Side-chain swaps in a minibinder against Skp

The target is the outer membrane chaperone Skp (OmpH) from Geobacteraceae.

Target sequence: MKRFAAALLACAITAGTACAAPDTRIGTVDLQRAVTESKEGAAARADLLKRTEQANNELKALLSEADRMRQELEKESAQLSAEARAEKQRQYQKKLRDIQNRQREAQEELKQVEGDSLKKILAKFGVILEKIGNDNEYAVILDKSTGVYYAGKKTDVTPLLVKQADKEYQR

Starting binder sequence: MSRAERDYEEALRPLARLARGVGVRPSREEIEEFRRVYEEYKESPSLVLALVQKQYEIIDRAMRRARQ

Structure prediction before any mutation:
């Protein structure tokens, strides 16, 4: 006798209202965050780290060579003529200048690689953001770093950008 | 030796070797400049690049001073 009350699932779970045709749908993007969170950004950082470690190892080896030259000069200096000692000192100073040049070259190369990687990533993001804007009927997508004091969370296309960028990236 | 003393001694060694090799003496202020670069970069992959750059700056300055 008497059945139990059944709890009915309300079918009012709104899976999102179909967007009204918005005349001014505005998106925002955090490009720095997008680069940081993307797979391509992570791969570029890993490559830059590897190149930096290689440069460090080269410089350490060169510094060890120079210090050996200094030690030999100090041990032998009393036994060398003034002319022979001046020549060895000159060779040592040339080695130091070579190391300085190598350090500057390494630093310049790392800067260039970093800049080129970022430029490539941002160019790809630009193309993807244009597609996001068209596909979702955005009137404009603004970069948060360019004077946006407030952006509601629903304006933020950064996760969608990262998701699409990662889908297109093959490494 | 404490970890802090080892870390500081390791940071100073390349500068001291370079200064001895070219026969100059960095000032106390220049040694402090070098220490600040070490403290700034000690957890960075760029530590060696930064220290090599700073040590040459210090040595160039000391060499110019010795010629005056």
């Amino acid at each position: 006798m008497k059945r139990f009350a059944a709890a009915l699932l309300a079918c009012a779970i709104t899976a999102g209202t179909a967007c009204a045709a918005p005349d001014t749908r505005i998106g925002t993007v955090d490009l720095q965050r997008a680069v940081t969170e993307s797979k391509e950004g992570a791969a570029a950082r890993a490559d830059l780290l590897k190149r930096t470690e290689q440069a460090n190892n080269e410089l350490k080896a060169l510094l060890s060579e120079a210090d050996r030259m200094r030690q030999e000069l100090e041990k032998e200096s009393a036994q060398l003529s003034a002319e022979a000692r001046a020549e060895k000192q000159r060779q040592y100073q040339k080695k130091l200048r070579d190391i300085q040049n190598r350090q500057r070259e390494a630093q310049e190369e790392l800067k260039q690689v970093e800049g080129d990687s970022l430029k490539k990533i941002l160019a790809k993001f630009g193309v993807i953001l244009e597609k996001i804007g068209n596909d979702n009927e955005y009137a404009v997508i603004l970069d948060k770093s360019t004077g946006v004091y407030y952006a509601g969370k629903k304006t933020d296309v950064t996760p969608l950008l990262v998701k699409q960028a990662d889908k297109e990236y093959q490494r | 030796m404490s970890r802090a003393e080892r870390d500081y001694e390791e940071a100073l060694r390349p500068l001291a070797r370079l200064a001895r090799g070219v026969g100059v003496r960095p000032s106390r202020e220049e040694i402090e400049e070098f220490r600040r670069v070490y403290e700034e970069y000690k957890e960075s992959p760029s530590l060696v690049l930064a220290l090599v750059q700073k040590q040459y700056e210090i040595i160039d300055r000391a060499m110019r001073r010795a010629r005056q």

All structures and binding effects described here are computed, not measured.

Mutant 1. The binder takes Gly21 to Asn, Ser46 to Ala and Leu49 to Ile. Gly21 makes a backbone hydrogen bond to target Gln89, Ser46 grazes target Thr52, and Leu49 rests on target Leu59 with a backbone hydrogen bond to target Gln103. Together the swaps are predicted to impair binding severely. No reliable complex emerges, so the cause is unclear, and the starting design remains the running best.

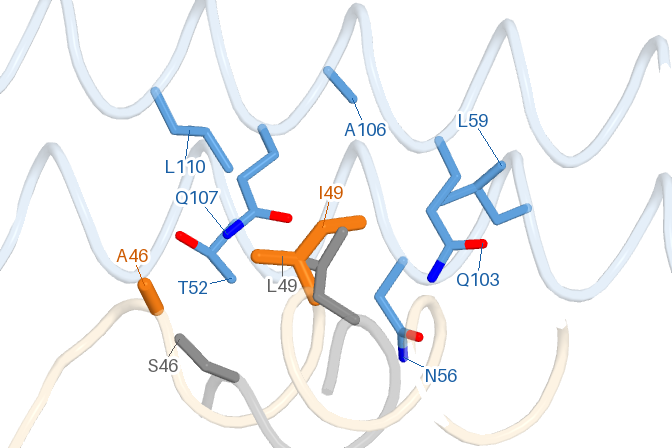
Binder Leu49 to Ile and Ser46 to Ala near target Thr52, Leu59 and Gln103, with old side chains gray, new ones orange and target residues blue. The close-ups each come from a single predicted structure, whose polar contacts are dashed; the text goes by what most predictions agree on, which may be fewer bonds.

Mutant 2. Binder Leu49 to Ala, on its own, shortens the side chain that meets target Leu59. The predicted result is a large loss relative to the running best. The binder finds no convincing placement, which suggests that a methyl group cannot replace leucine's hydrophobic bulk here.

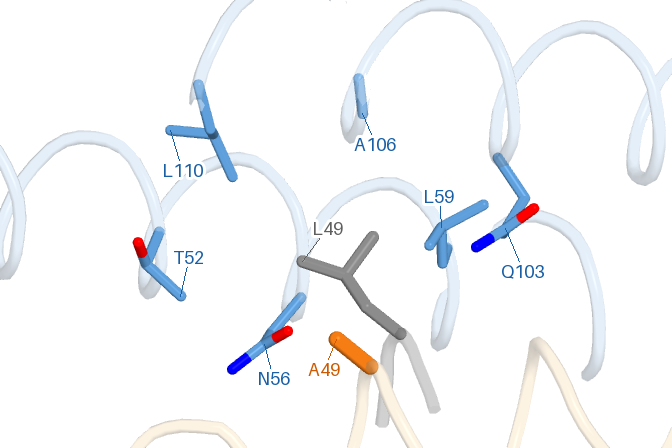
Binder Leu49 to Ala, overlaid on the earlier pose, near target Leu59, Gln103 and Ala106.

Mutant 3. Binder Gly21 to Tyr puts a ring where the backbone bonds to target Gln89. With this swap applied, predicted binding is greatly reduced. The model cannot settle on a complex. The first helix may approach the target too closely here to leave room for a large side chain.

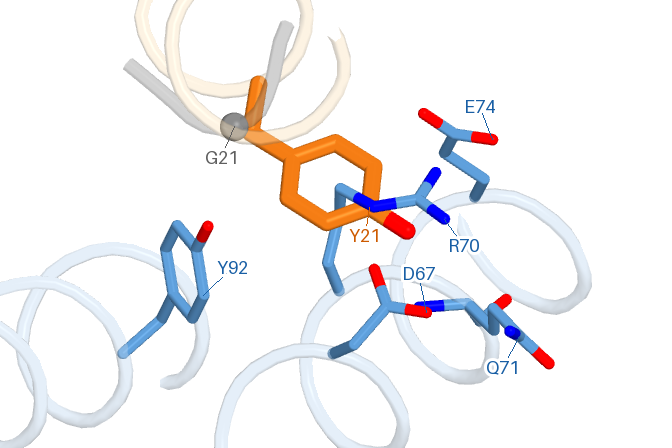
Binder Gly21 to Tyr, overlaid on the earlier pose, near target Arg70, Glu74 and Tyr92.

Mutant 4. The binder takes Arg17 to Leu, Leu18 to Phe and Pro45 to Ile. Arg17 forms a salt bridge with target Asp67 while lying near the like-charged target Arg70. Leu18 touches target Leu96, and the loop residue Pro45 meets target Leu49 and makes a backbone hydrogen bond to target Asn56. The set is predicted to weaken binding sharply. No dependable pose results. Losing the charge pair, crowding position 18 or loosening the loop could each contribute.

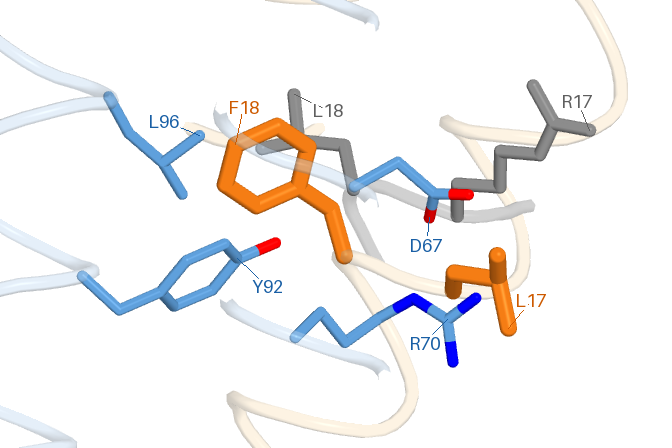
Binder Leu18 to Phe and Arg17 to Leu, overlaid on the earlier pose, near target Asp67, Arg70 and Leu96.

Mutant 5. The binder takes Glu10 to Trp, Gln53 to Ala and Tyr56 to Leu. Glu10 has no lasting partner, Gln53 skims target Gln103 and Gln107, and Tyr56 lies against target Leu96, Ile99 and Gln100. The computed result is a large gain, and this mutant becomes the running best. Trp10 now covers target Lys60 and Leu63, Ala53 sits against target Gln103, and Leu56 keeps the tyrosine's partners. Binder Leu18, Val52 and Met63 also pick up target Asp67, Leu63 and Gln93, respectively. Burying a ring while trimming the third helix may allow a closer fit, though the credit cannot be divided.

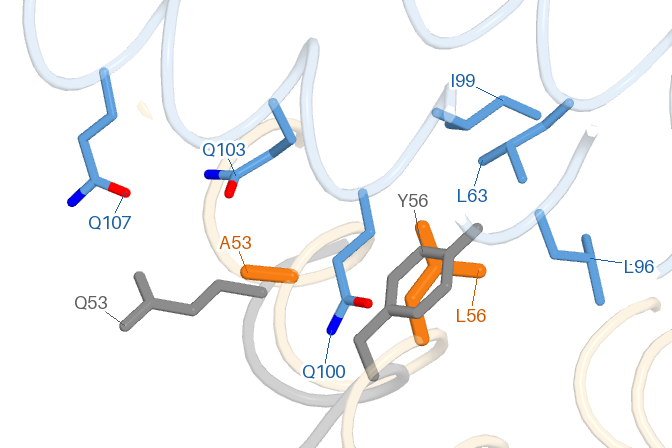
Binder Tyr56 to Leu and Gln53 to Ala near target Leu96, Ile99, Gln100 and Gln103.

Mutant 6. The binder takes Val22 to Leu, Ala53 to Gln and Met63 to Gln. Val22 contacts target Tyr92 and Gln93, Ala53 target Gln103, and Met63 target Gln93. With these swaps applied, modelled binding falls steeply. The placement becomes uncertain, leaving no contacts to explain the drop. The running best is unchanged.

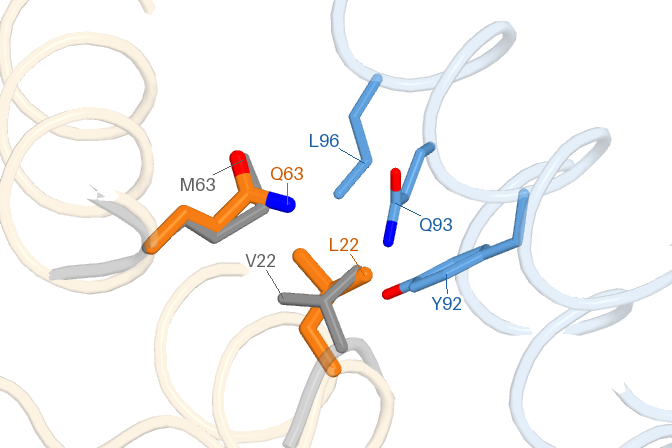
Binder Val22 to Leu and Met63 to Gln, overlaid on the earlier pose, near target Tyr92, Gln93 and Leu96.

Mutant 7. Binder Gln55 to Met replaces a residue that only brushes target Leu63. The swap is predicted to improve binding greatly, and it is carried forward in the running best. Met55 settles against that leucine. Binder Leu18 gains contact with target Leu96 and binder Leu49 with target Ala106 and Gln107, while binder Leu56 loses target Leu96. A flexible nonpolar chain likely suits the leucine surface better than an amide, which is costly to bury without hydrogen-bond partners.

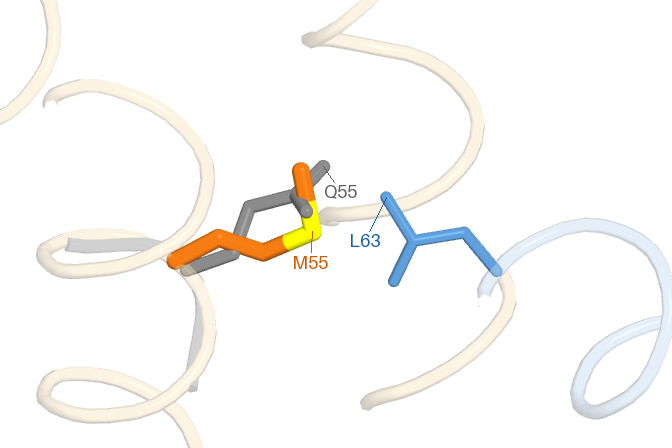
Binder Gln55 to Met beside target Leu63.

Mutant 8. Binder Leu49 to Gly removes a side chain now surrounded by target Leu59, Ala106, Gln107 and Leu110. The prediction is a large loss relative to the running best. As with alanine, no trustworthy complex appears. The largely hydrophobic patch is presumably left unfilled, and glycine may also destabilize the binder's helix.

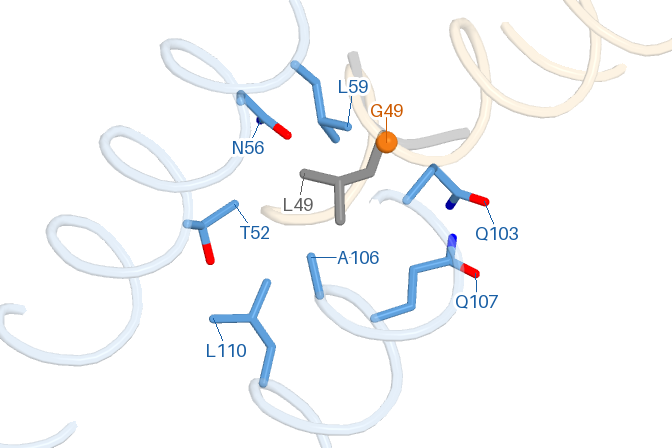
Binder Leu49 to Gly among target Leu59, Ala106, Gln107 and Leu110.

Mutant 9. The binder takes Arg3 to Lys, Leu18 to Tyr and Leu49 to Gln. Arg3 pairs with target Glu53, Leu18 nestles among target Ala66, Asp67, Tyr92 and Leu96, and Leu49 fills the patch around target Leu59. With these applied, binding is expected to be much reduced. Lys3 loses the salt bridge and sits near the like-charged target Lys60. Tyr18 bonds to the backbone of target Leu63 but leaves target Ala66 and Leu96. Gln49 hydrogen bonds to target Asn56 and Gln103 without leucine's packing, and binder Ala53 parts from target Gln103. The new polar bonds seem not to repay what is lost.

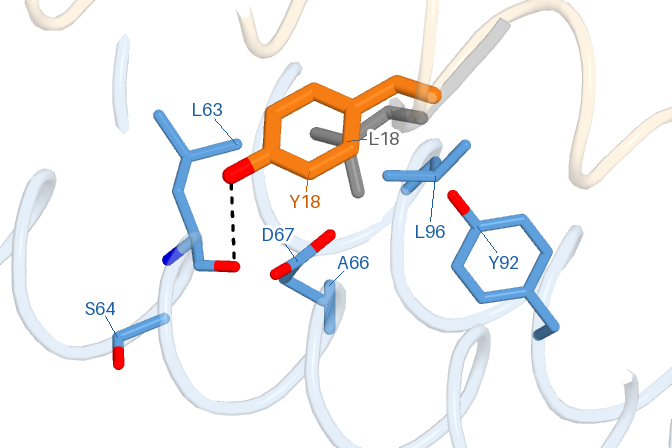
Binder Leu18 to Tyr near target Leu63, Asp67, Tyr92 and Leu96.

Mutant 10. The binder takes Leu18 to Tyr, Gly21 to Asp and Glu57 to Met. Leu18 occupies its niche by target Tyr92, Gly21 bonds through its backbone to target Gln89, and Glu57 grazes target Gln100. The combination is predicted to impair binding heavily. Tyr18 again bonds to the backbone of target Leu63, Asp21 trades the Gln89 bond for a salt bridge with target Arg70 but lies near the acidic target Glu74, and Met57 stays marginal. Binder Arg17, Arg20 and Val22 lose target Arg70, Glu74 and Tyr92, respectively, suggesting that the added bulk shifts the first helix.

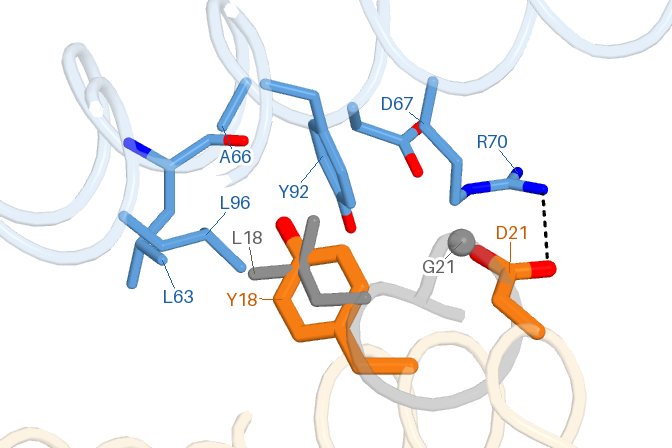
Binder Leu18 to Tyr and Gly21 to Asp near target Leu63, Arg70, Tyr92 and Leu96.

Mutant 11. The binder takes Arg3 to Asn, Val48 to Ala and Leu49 to Lys. Arg3 bridges to target Glu53, Val48 leans on target Asn56 and Lys60, and Leu49 lies between target Leu59 and Leu110. The computed outcome is far below the running best. There is no credible pose. A charge in the hydrophobic patch is a plausible cause, although the other swaps may contribute.

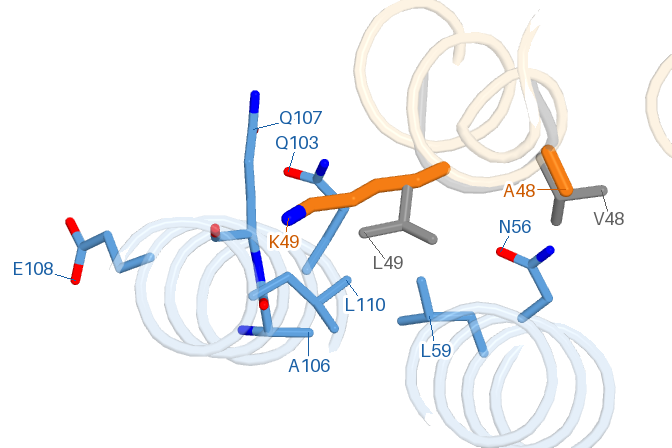
Binder Leu49 to Lys and Val48 to Ala, overlaid on the earlier pose, near target Asn56, Leu59 and Leu110.

Mutant 12. Binder Asp7 to Gln neutralizes a residue that forms a salt bridge with target Lys60. With this swap applied, predicted binding is maintained, and the running best stands. Gln7 keeps only a glancing contact with the lysine. The bridge probably adds little, as is common where water competes for both charges.

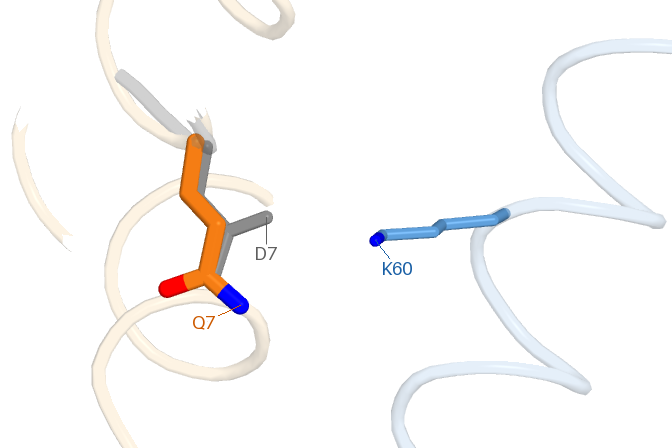
Binder Asp7 to Gln beside target Lys60.

Mutant 13. The binder takes Arg20 to Ala, Val22 to Leu and Ala53 to Asp. Arg20 pairs with target Glu74 near the like-charged target Arg70, Val22 touches target Tyr92 and Gln93, and Ala53 touches target Gln103. The set makes little difference to predicted binding and is not kept. Ala20 has no stable partner, Leu22 additionally reaches target Leu96, and Asp53 stays against target Gln103. Binder Leu49 loses target Ala106 and Gln107, and binder Met63 loses target Gln93. Gains and losses may cancel, and Leu22 alone seems an unlikely explanation for mutant 6.

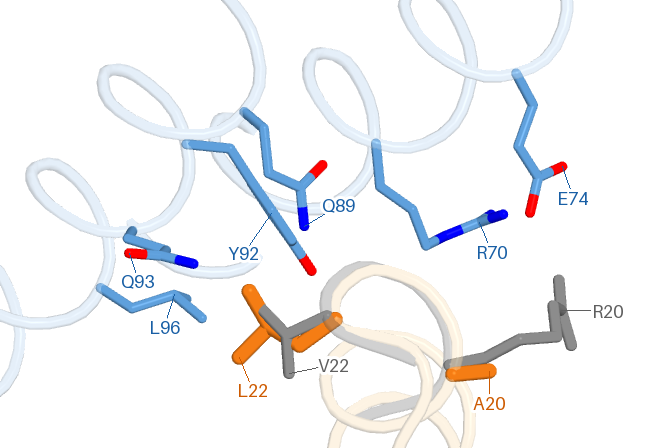
Binder Val22 to Leu and Arg20 to Ala near target Arg70, Glu74, Tyr92 and Leu96.

Mutant 14. Binder Ala53 to Tyr enlarges a residue that rests against target Gln103. The modelled result is parity with the running best, which keeps its alanine. Tyr53 meets the same glutamine and gains no other partner, so the ring probably has room but little to grip.

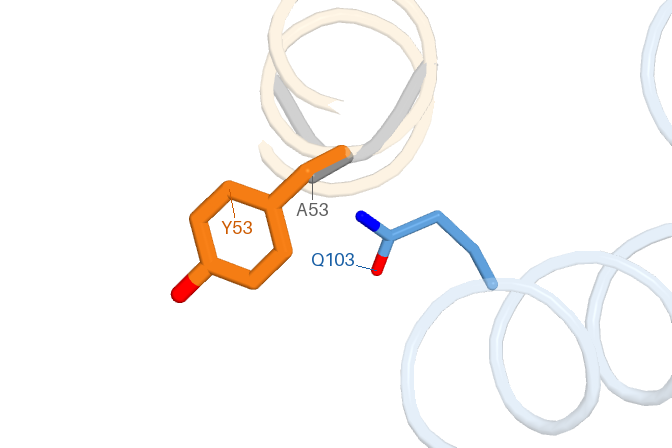
Binder Ala53 to Tyr beside target Gln103.

Mutant 15. The binder takes Arg20 to Asp, Val22 to Ile and Val52 to Met. Arg20 pairs with target Glu74, Val22 contacts target Tyr92 and Gln93, and Val52 contacts target Gln103. With these applied, binding is expected to hold roughly level, so the running best stays. Asp20 faces the like charge of target Glu74, Ile22 keeps valine's partners, and Met52 turns toward target Asn56, Leu59 and Leu63. Binder Leu49 and Leu56 gain packing against target Gln103, and binder Arg17 adds a backbone hydrogen bond with target Arg70. Meanwhile binder Asp7 loses its salt bridge, Trp10 its hold on target Leu63, and Pro45 its hydrogen bond. The interface appears rearranged with no net benefit.

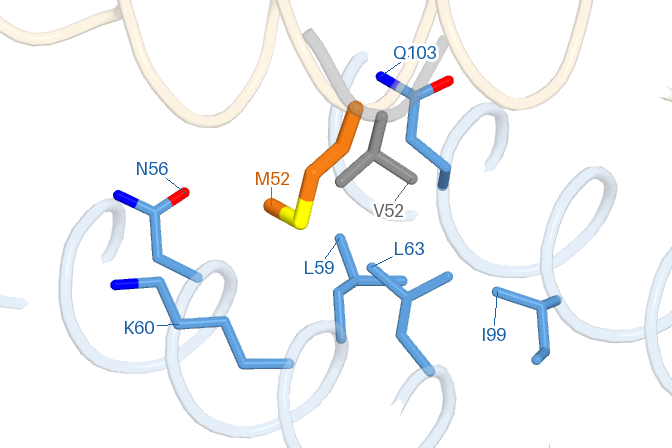
Binder Val52 to Met near target Asn56, Leu59, Leu63 and Gln103.

Mutant 16. Binder Leu56 to Phe alters a residue lying against target Ile99 and Gln100. The swap is predicted to leave binding about the same and is not carried forward. Phe56 also reaches target Leu63 and Leu96, and binder Asp60 hydrogen bonds to target Gln100. However, binder Leu49 loses target Ala106 and Gln107, and binder Ala53 loses target Gln103. The ring may gain local contact by lifting the earlier turns of its helix away.

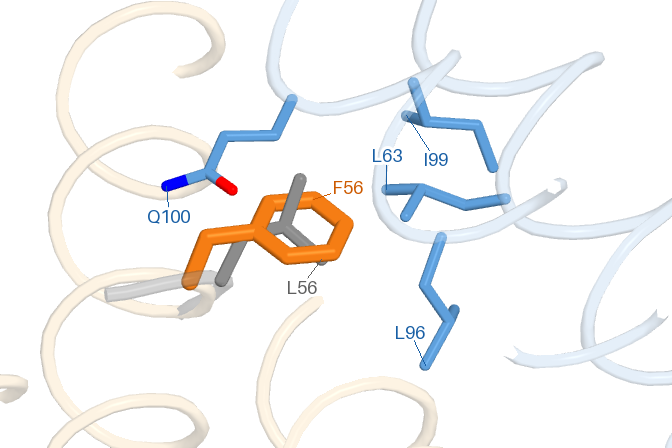
Binder Leu56 to Phe among target Leu63, Leu96, Ile99 and Gln100.

Mutant 17. The binder takes Val48 to Glu, Val52 to Ala and Ala53 to Leu. Val48 rests on target Asn56 and Lys60, while Val52 and Ala53 both meet target Gln103. The predicted result is a large loss relative to the running best. No well-defined complex forms. Since position 53 accepts tyrosine, losing the valines is the likelier cause, though neither swap is isolated.

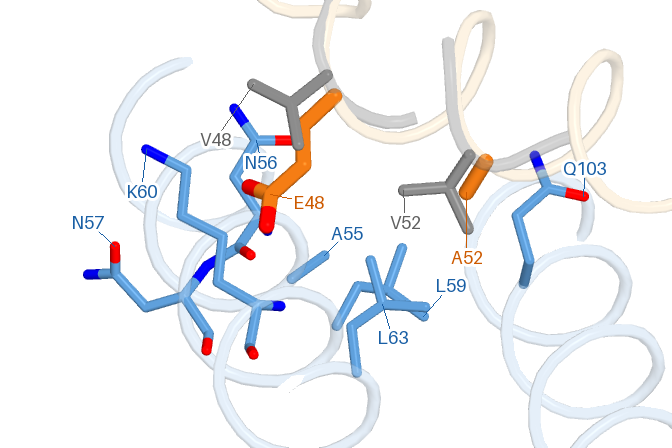
Binder Val52 to Ala and Val48 to Glu, overlaid on the earlier pose, near target Asn56, Lys60 and Gln103.

The best design overall is mutant 7, which carries Glu10 to Trp, Gln53 to Ala, Gln55 to Met and Tyr56 to Leu. Its interface is modelled with confidence, and it is predicted to bind far better than the starting design.

Final binder sequence: MSRAERDYEWALRPLARLARGVGVRPSREEIEEFRRVYEEYKESPSLVLALVAKMLEIIDRAMRRARQ

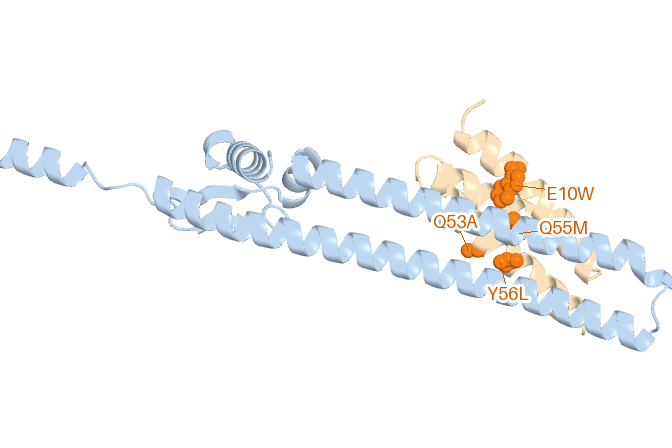
The whole final complex, with the target pale blue, the binder pale orange and side chains that differ from the start as orange spheres.

For this target, the predictions favor nonpolar side chains fitted closely to its helices. Binder Leu49 fills the patch formed by target Leu59, Ala106 and Leu110. Shrinking it is enough for a large predicted loss, and every combination that replaces it also fares badly. Target Leu63 favors hydrophobic cover, most clearly from binder Met55, with Trp10 alongside as part of a favorable set. Binder position 56 takes leucine or phenylalanine against target Ile99 and Gln100.

On the binder's first helix, the predictions favor glycine at 21, near target Gln89, and leucine at 18, against target Tyr92 and Leu96. They lean toward keeping binder Arg17, Pro45, Val48 and Met63, and valine or methionine at 52, though the evidence for these and for Leu18 comes only from combined swaps. Binder position 22 accepts valine, leucine or isoleucine, position 53 accepts varied sizes, and the salt bridges from positions 7 and 20 appear dispensable. The changes to avoid are small or polar residues at binder position 49, bulk at 21 and, less certainly, aromatic rings at 18.